# Tuning a minibinder against an inner-membrane translocator

A cysteine lies in a strand of the target, flanked by a valine and a leucine, with its backbone available to pair with a strand from another protein. The target is an inner-membrane translocator, or possibly one domain of it, and the starting design was a 63-residue minibinder.

Target sequence: MSDYSYKHPSNVQLNKGHKHTDDFITKKYILKMLRDPQKLKSLIEEHRATPVGRAATRDHGVIQHSQDLQTLLDKLRRGSKENGFVTVCLRRHEDYRVGITTGVRGEPVEITEDSYSSEEACEHAIFLKRINRLLEEYSGEE

Starting binder: PTREEAIEDVYERLREILRKAGLDGLAEIDYVRDGPEYYYIFAYLYTDPNEELYDAKVYYIPK

Folding the sequences together gives this model.
Amino acid sequence: MSDYSYKHPSNVQLNKGHKHTDDFITKKYILKMLRDPQKLKSLIEEHRATPVGRAATRDHGVIQHSQDLQTLLDKLRRGSKENGFVTVCLRRHEDYRVGITTGVRGEPVEITEDSYSSEEACEHAIFLKRINRLLEEYSGEE
Amino acid sequence: PTREEAIEDVYERLREILRKAGLDGLAEIDYVRDGPEYYYIFAYLYTDPNEELYDAKVYYIPK
């Protein structure tokens, strides 16, 4: 899983070389957004409406996600290396679950119990779980 | 379906996700497990411009 890097720009090196800077940006900008109840509600509702984004047409240049949501998503995606959340399609258009990686390439993910009828609904559930994990990371003693 | 047909099915689903969202990107199968009732397919989606990892996805494709 993590050794698979030729499609990754710089792979995971950026995270290791920028932990100090990443922590600063997280505390200064991302947590500020997440700890503002109105801003958090706005981000959650924006993601719920278009979890994957929506195609921009050449005529309009429509921005799929706001800059704030895109910044949040970029952070949340970078943090999911081990015990990460993935979508699992058990039955197309009928049964999608959140899966949790084990950290060992080739091992099947652990599948949670809640079922979603669309991939986008499952992605929104993952978004909420990643937010909670991030908030716990910056409030816990570990 | 054969193993190859299951893989092609997953690629098509992943390309559809990219197309619907208007994302320039690539789909890549990382590994496949051939189980008794299912093919288990683990895949990555990457987006441009810097081929950032967008997400990882798992598909159970019935035999």

All structures and binding effects here came from computation, not measurement.

In the starting model, the binder's third strand paired with target T87 and C89. Its first two strands met the target loop from R105 to V109, and its helix reached target V52 and R92. Each mutant was built on the best design so far, called the reference, and compared with it. Swaps always name binder residues.

## 1. E16G and E52L

Binder E16, in the helix, formed a salt bridge with target R92, while loop residue E52 had no steady contact. The predicted bottom line was poorer binding, so the starting design remained the reference.

G16 made no steady contact and L52 only grazed target R77. Glycine removed the salt bridge and tends to destabilize helices, either of which may have mattered, although the two swaps were not separated.

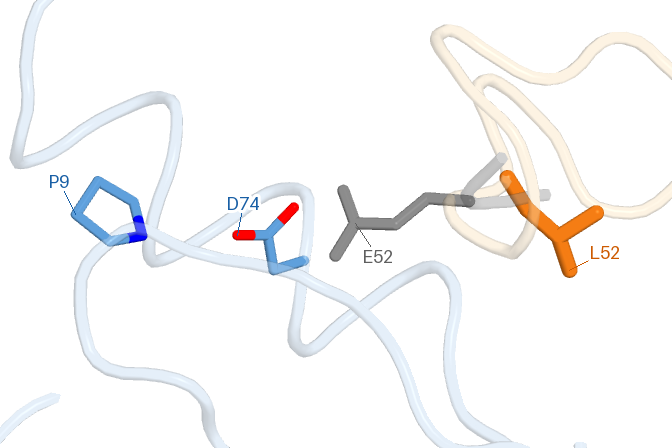
E52L near target P9 and D74, with the old side chain gray, the new one orange and target residues blue. Throughout, dashed lines are the polar contacts of just the one model drawn; the text goes by what most predictions agree on, which may be fewer bonds.

## 2. Y40W and Y59R

Binder Y40, on the second strand, rested on target P108 and hydrogen-bonded to the V109 backbone. Y59, on the third, lay against target C89 and hydrogen-bonded to E119. The pair was predicted to be highly detrimental to binding and was dropped.

The mutant could not be placed reliably on the target. Replacing two tyrosines that each combined packing with a hydrogen bond may have disturbed too much at once.

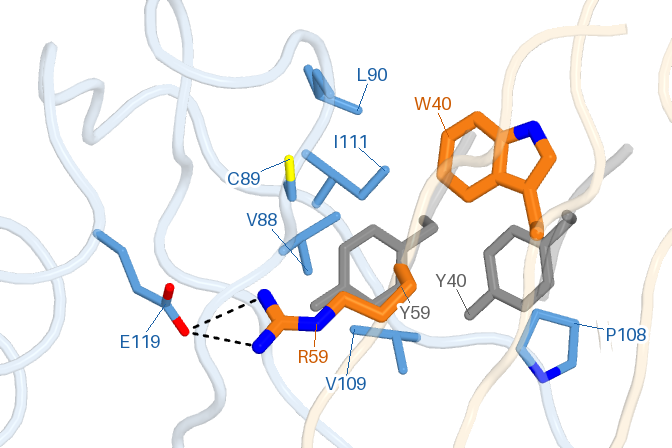
Y40W and Y59R with target C89, P108, V109 and E119.

## 3. Y40F and A56I

Binder Y40 was changed again, at its contact with target P108 and V109, along with third-strand A56, which sat against target V86. Modelled against the target, this mutant showed a large loss in affinity and was discarded.

No dependable pose emerged. Phenylalanine lacks the hydroxyl that reached the V109 backbone, and isoleucine may have crowded the paired strands, but neither cause was isolated.

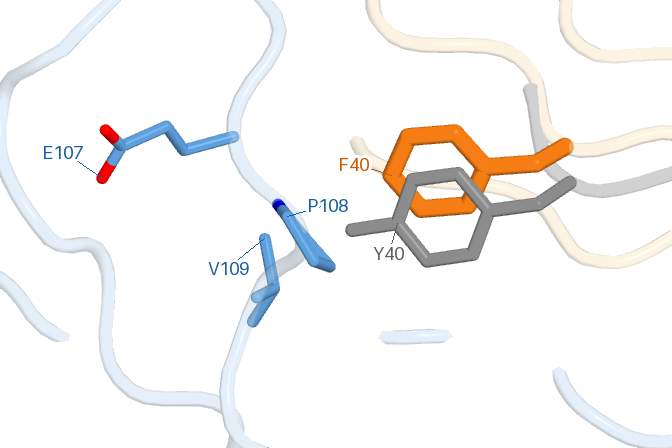
Y40F beside target E107, P108 and V109.

## 4. K57H and Y60F

On the binder's third strand, K57 hydrogen-bonded to target T87 and formed salt bridges with E119 and E123. Y60 covered target V88, L90 and I111 and paired its backbone with C89. When binding was computed, the result was a large loss relative to the reference, which stayed.

The binder's position became uncertain. Histidine may have been too short to reach the glutamates. Phenylalanine could in principle have made all of Y60's contacts, so those offer no explanation.

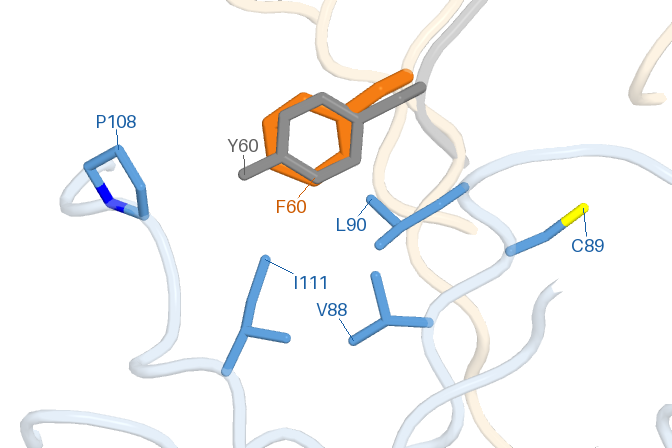
Y60F with target V88, C89, L90 and I111, the mutant laid onto the earlier design's pose.

## 5. R13K and E16D

Both helix residues faced target R92: binder R13 leaned on it despite their like charges, and E16 formed a salt bridge. At a quick pass, the prediction was that these swaps hurt binding badly, and neither was kept.

The model settled on no clear arrangement. Both charges were preserved, so the shorter reach of aspartate or the loss of arginine's flat stacking surface may have been responsible.

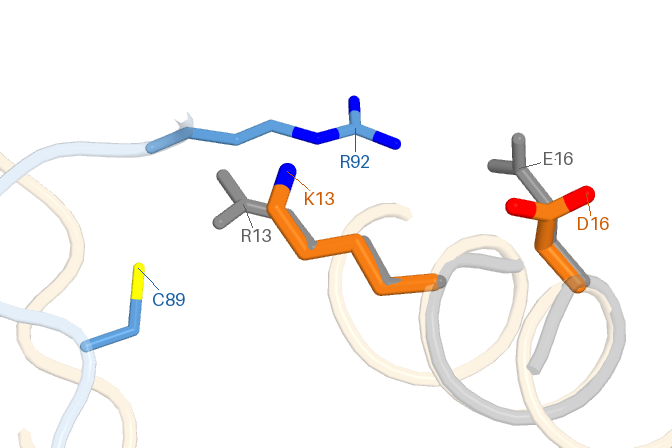
R13K and E16D near target C89 and R92, the mutant laid onto the earlier design's pose.

## 6. R33Q and Y46V

Binder R33, on the first strand, hydrogen-bonded to the target G106 backbone and lay against P108. Second-strand Y46 just brushed target K7 and H8. The computed bottom line was much poorer binding, leaving the reference unchanged.

Again there was no trustworthy pose. Glutamine may have fallen short of the loop, or valine may have altered the packing of the binder's own sheet.

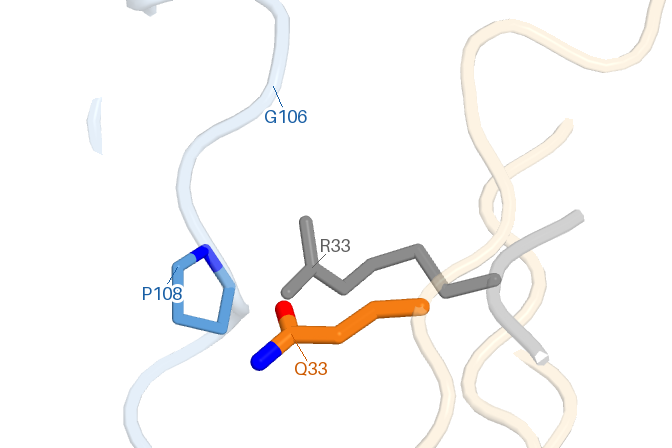
R33Q beside target G106 and P108.

## 7. D9E

Binder D9, in the helix, had no lasting contact with the target. Lengthening it was predicted to be strongly detrimental to binding, and the swap was rejected.

The mutant had no reliable placement, which the contacts do not explain. That so mild a change did this suggests the starting pose was fragile, a reason to read the preceding large losses cautiously.

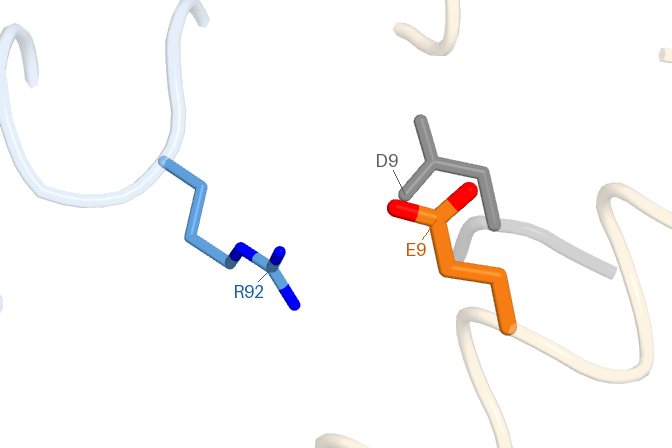
D9E with target R92.

## 8. K57Y

This swap returned to binder K57, with its hydrogen bond to target T87 and salt bridges to E119 and E123. Modelled against the target, the mutant showed a gain in affinity and became the reference.

Y57 packed against T87 and hydrogen-bonded to E123. The pose shifted, bringing binder I17 against target E119 and giving binder Y54 a hydrogen bond to target R77. Positive charge was evidently dispensable here. Tyrosine probably suited the position by combining a broad ring with a hydroxyl that reaches farther than histidine can.

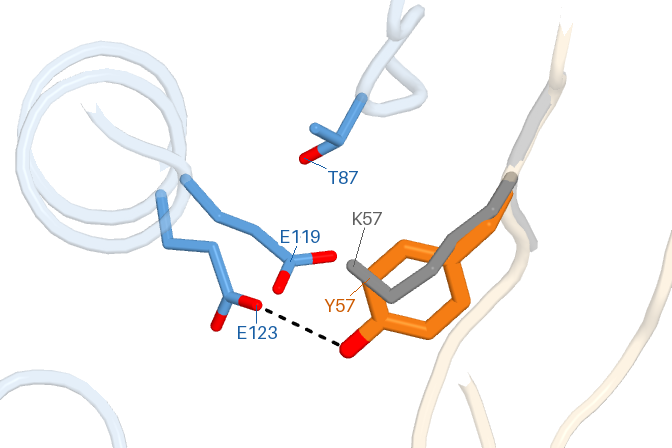
K57Y among target T87, E119 and E123.

## 9. L23H and D55W

Binder loop residue L23 lightly touched target R54 and A55. Third-strand D55 lay near target E123, a like charge, but formed a salt bridge with R130. Computed binding showed a loss relative to the reference, so both swaps were set aside.

H23 only skimmed target V52, while W55 packed against R77 and E123 in a shifted pose. The added packing may not have repaid the lost salt bridge, though H23 could also have contributed.

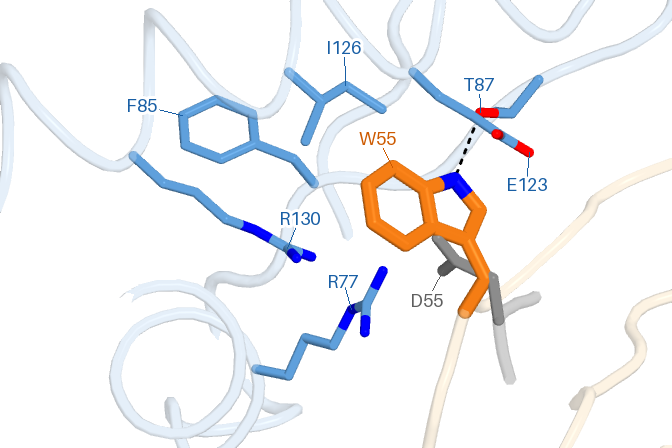
D55W with target R77, E123 and R130.

## 10. I17L and A21G

In the binder helix, I17 rested on target E119, and A21 grazed target V52, G53, R54 and V62. A quick reading of the prediction was that the pair helped binding, and it was carried into the reference.

L17 packed against target V52, E119 and E120, while G21 still touched the loop only lightly. Binder L23 settled on target G53, and binder A56 gained a backbone hydrogen bond with T87. Leucine's shape and glycine's small size may together have allowed a closer fit.

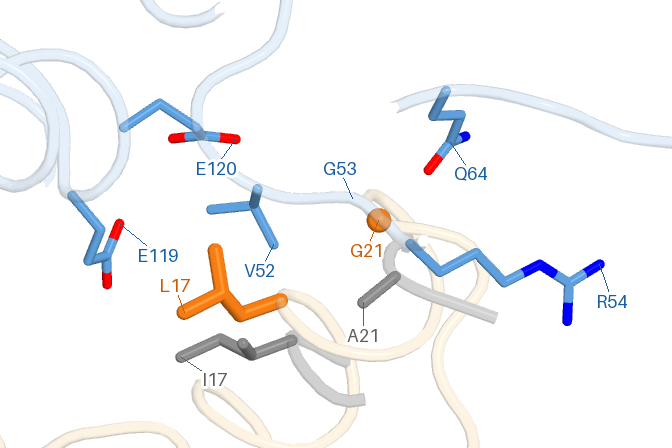
I17L and A21G near target V52, G53, R54, E119 and E120.

## 11. Y40W and Y44D

On the second strand, binder Y40 still held target P108 and the V109 backbone, and Y44 brushed target K81. The bottom line was poorer predicted binding, and the reference stood.

W40 packed on P108 and V109 without the hydrogen bond, and D44 found no steady partner. Binder Y31 lost its bond to the target E107 backbone, R33 came off P108, and V58 came off V109. The larger ring may have displaced its neighbours.

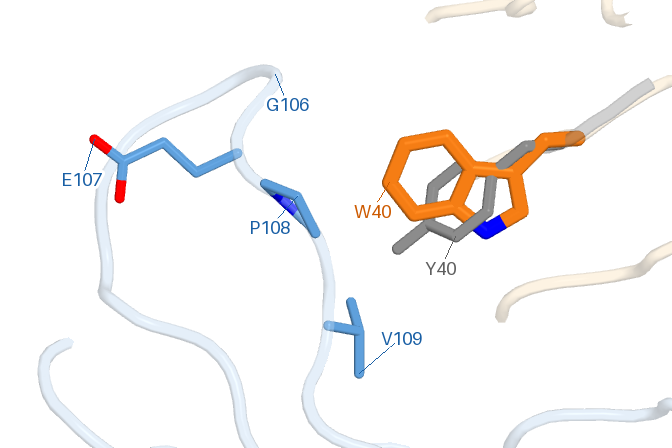
Y40W against target G106, E107, P108 and V109.

## 12. K20E and Y40W

Binder K20, in the helix, packed against target E120 and formed a salt bridge with it, while Y40 had its usual contacts with P108 and V109. Relative to the reference, the pair was predicted to be very detrimental to binding and was not retained.

E20 formed a salt bridge with target R54 instead, and binder L23 left G53. W40 kept only P108, from which binder R33 again withdrew. The charge reversal near E120 probably added to the cost of tryptophan, although neither was tested alone.

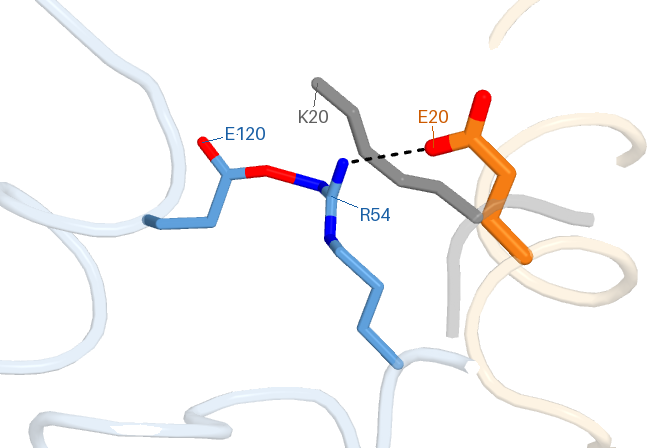
K20E with target R54 and E120.

## 13. G21Q and F42S

Binder G21 skimmed the target loop from V52 to R54, and second-strand F42 lightly touched target T101 and V109. Modelled against the target, the mutant lost a great deal of affinity and was discarded.

Q21 packed on V52 and S42 had no steady contact. The pose moved: binder L17 left V52, and binder A56 lost both target V86 and its bond to T87. Glutamine may have wedged the helix away, while serine may have left a hole beside the sheet.

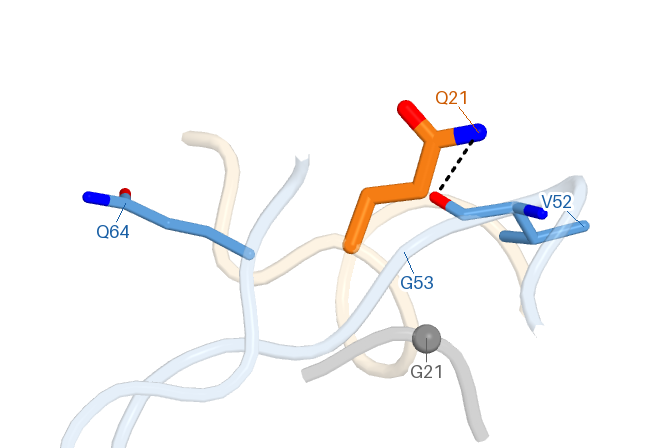
G21Q near target V52, G53 and Q64.

## 14. L23I and A56L

Binder L23 lay against target G53 and R54. Binder A56 packed on target V86 and paired its backbone with T87. When binding was computed, the result was a large loss, so the reference was kept.

I23 preserved the loop contacts. L56 still touched V86 but lost the backbone bond, and binder Y31 lost its bond to target E107. As with isoleucine earlier, extra bulk at binder position 56 may have held the strands apart.

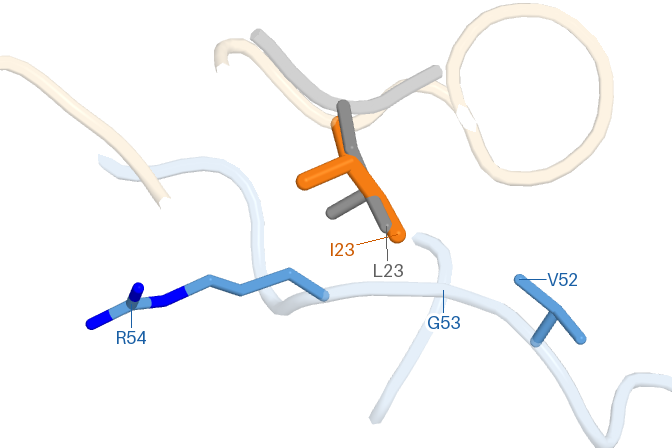
L23I beside target V52, G53 and R54.

## 15. Y40R and Y44E

Binder Y40 contacted target P108 and the V109 backbone, and Y44 barely reached target K81. At a quick pass, the pair seemed binding-neutral in the model, and the reference did not change.

R40 packed on P108 and hydrogen-bonded to the G106 backbone, while E44 formed a salt bridge with K81. Binder R33 lost its packing on P108. Arginine, like tyrosine, can both cover the proline and bond to the loop, which may explain the parity, though the new salt bridge could have masked a cost.

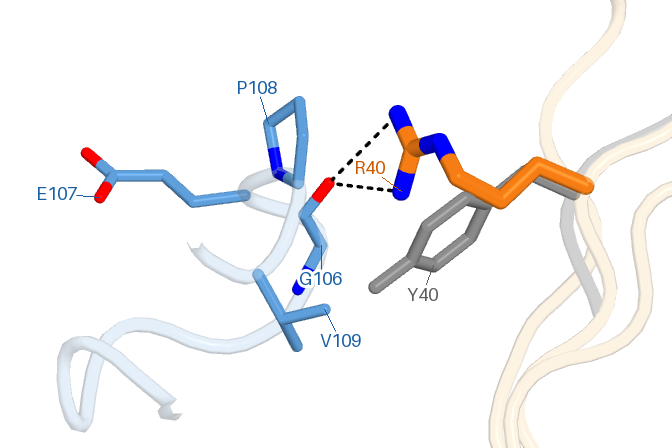
Y40R with target G106, E107, P108 and V109.

## 16. P1M and G22R

Binder P1, at the N terminus, had no steady contact, and loop residue G22 grazed target R54. The predicted bottom line was improved binding, and this mutant became the reference.

M1 made no steady contact either, but R22 packed against target V62. Binder F42, T47 and L53 gained packing on target V109, R77 and D74, respectively, while L23 left G53. Arginine's long side chain is the likelier contributor, but it was not tested alone.

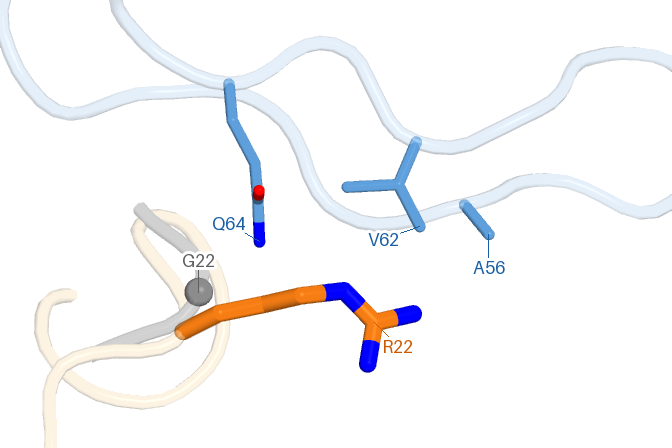
G22R near target A56, V62 and Q64, with the old binder laid onto the new pose.

## 17. G21L and Y54D

Binder G21 sat lightly against target V52 and G53. Third-strand Y54 packed on target K81, hydrogen-bonded to the S80 backbone, and used its own backbone to bond with R77 and R130. The pair was predicted to be severely detrimental to binding and was dropped.

No convincing pose remained. Aspartate probably could not replace the ring or its reach, and leucine may have crowded the loop, as glutamine seemed to.

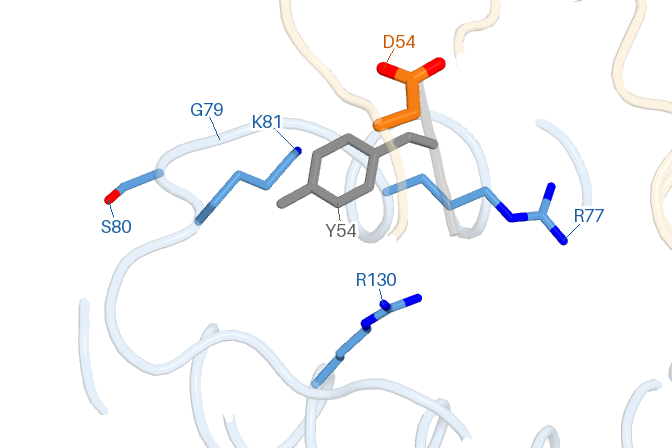
Y54D with target R77, S80, K81 and R130.

## What this target wants from a binder

The best design was mutant 16, carrying P1M, I17L, A21G, G22R and K57Y. It was predicted to bind far better than the start, with a confidently modelled interface.

Final binder: MTREEAIEDVYERLRELLRKGRLDGLAEIDYVRDGPEYYYIFAYLYTDPNEELYDAYVYYIPK

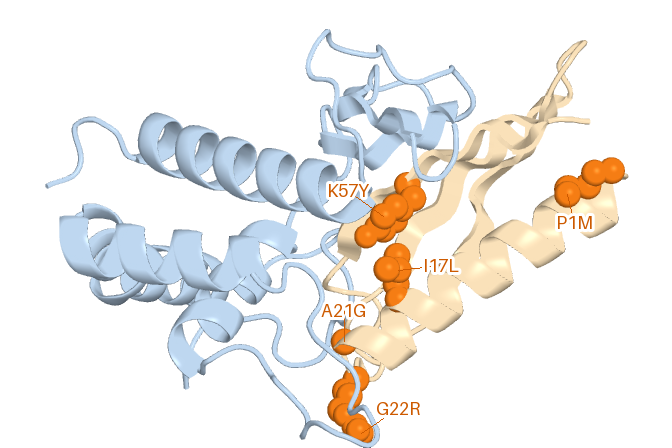
The final complex, with the target pale blue, the binder pale orange and side chains that differ from the start as orange spheres.

The predictions favored a binder strand paired with target T87 and C89. Along it, they favored small A56 against target V86, tyrosine at 57 to cover T87 and reach E123, and V58, Y59 and Y60 over the stretch from V86 to L90. Only K57Y was shown to improve predicted binding by itself. Just before these residues, binder Y54 supplied a ring for target K81, and D55 an acid for target R77 and R130.

At the target's G106 to V109 loop, the models favored side chains that both pack and donate hydrogen bonds to backbone: binder Y31, R33 and Y40, with arginine a possible alternative at 40. In and just after the binder helix, they favored leucine at 17 against target V52, lysine at 20 facing E120, glycine at 21, and arginine at 22 reaching V62.

The predictions argued against bulk at binder positions 21 and 56, tryptophan at 40, an acid at 20, and removing the ring at 54 or the charge at 55. These warnings all came from paired swaps, so each remains an inference.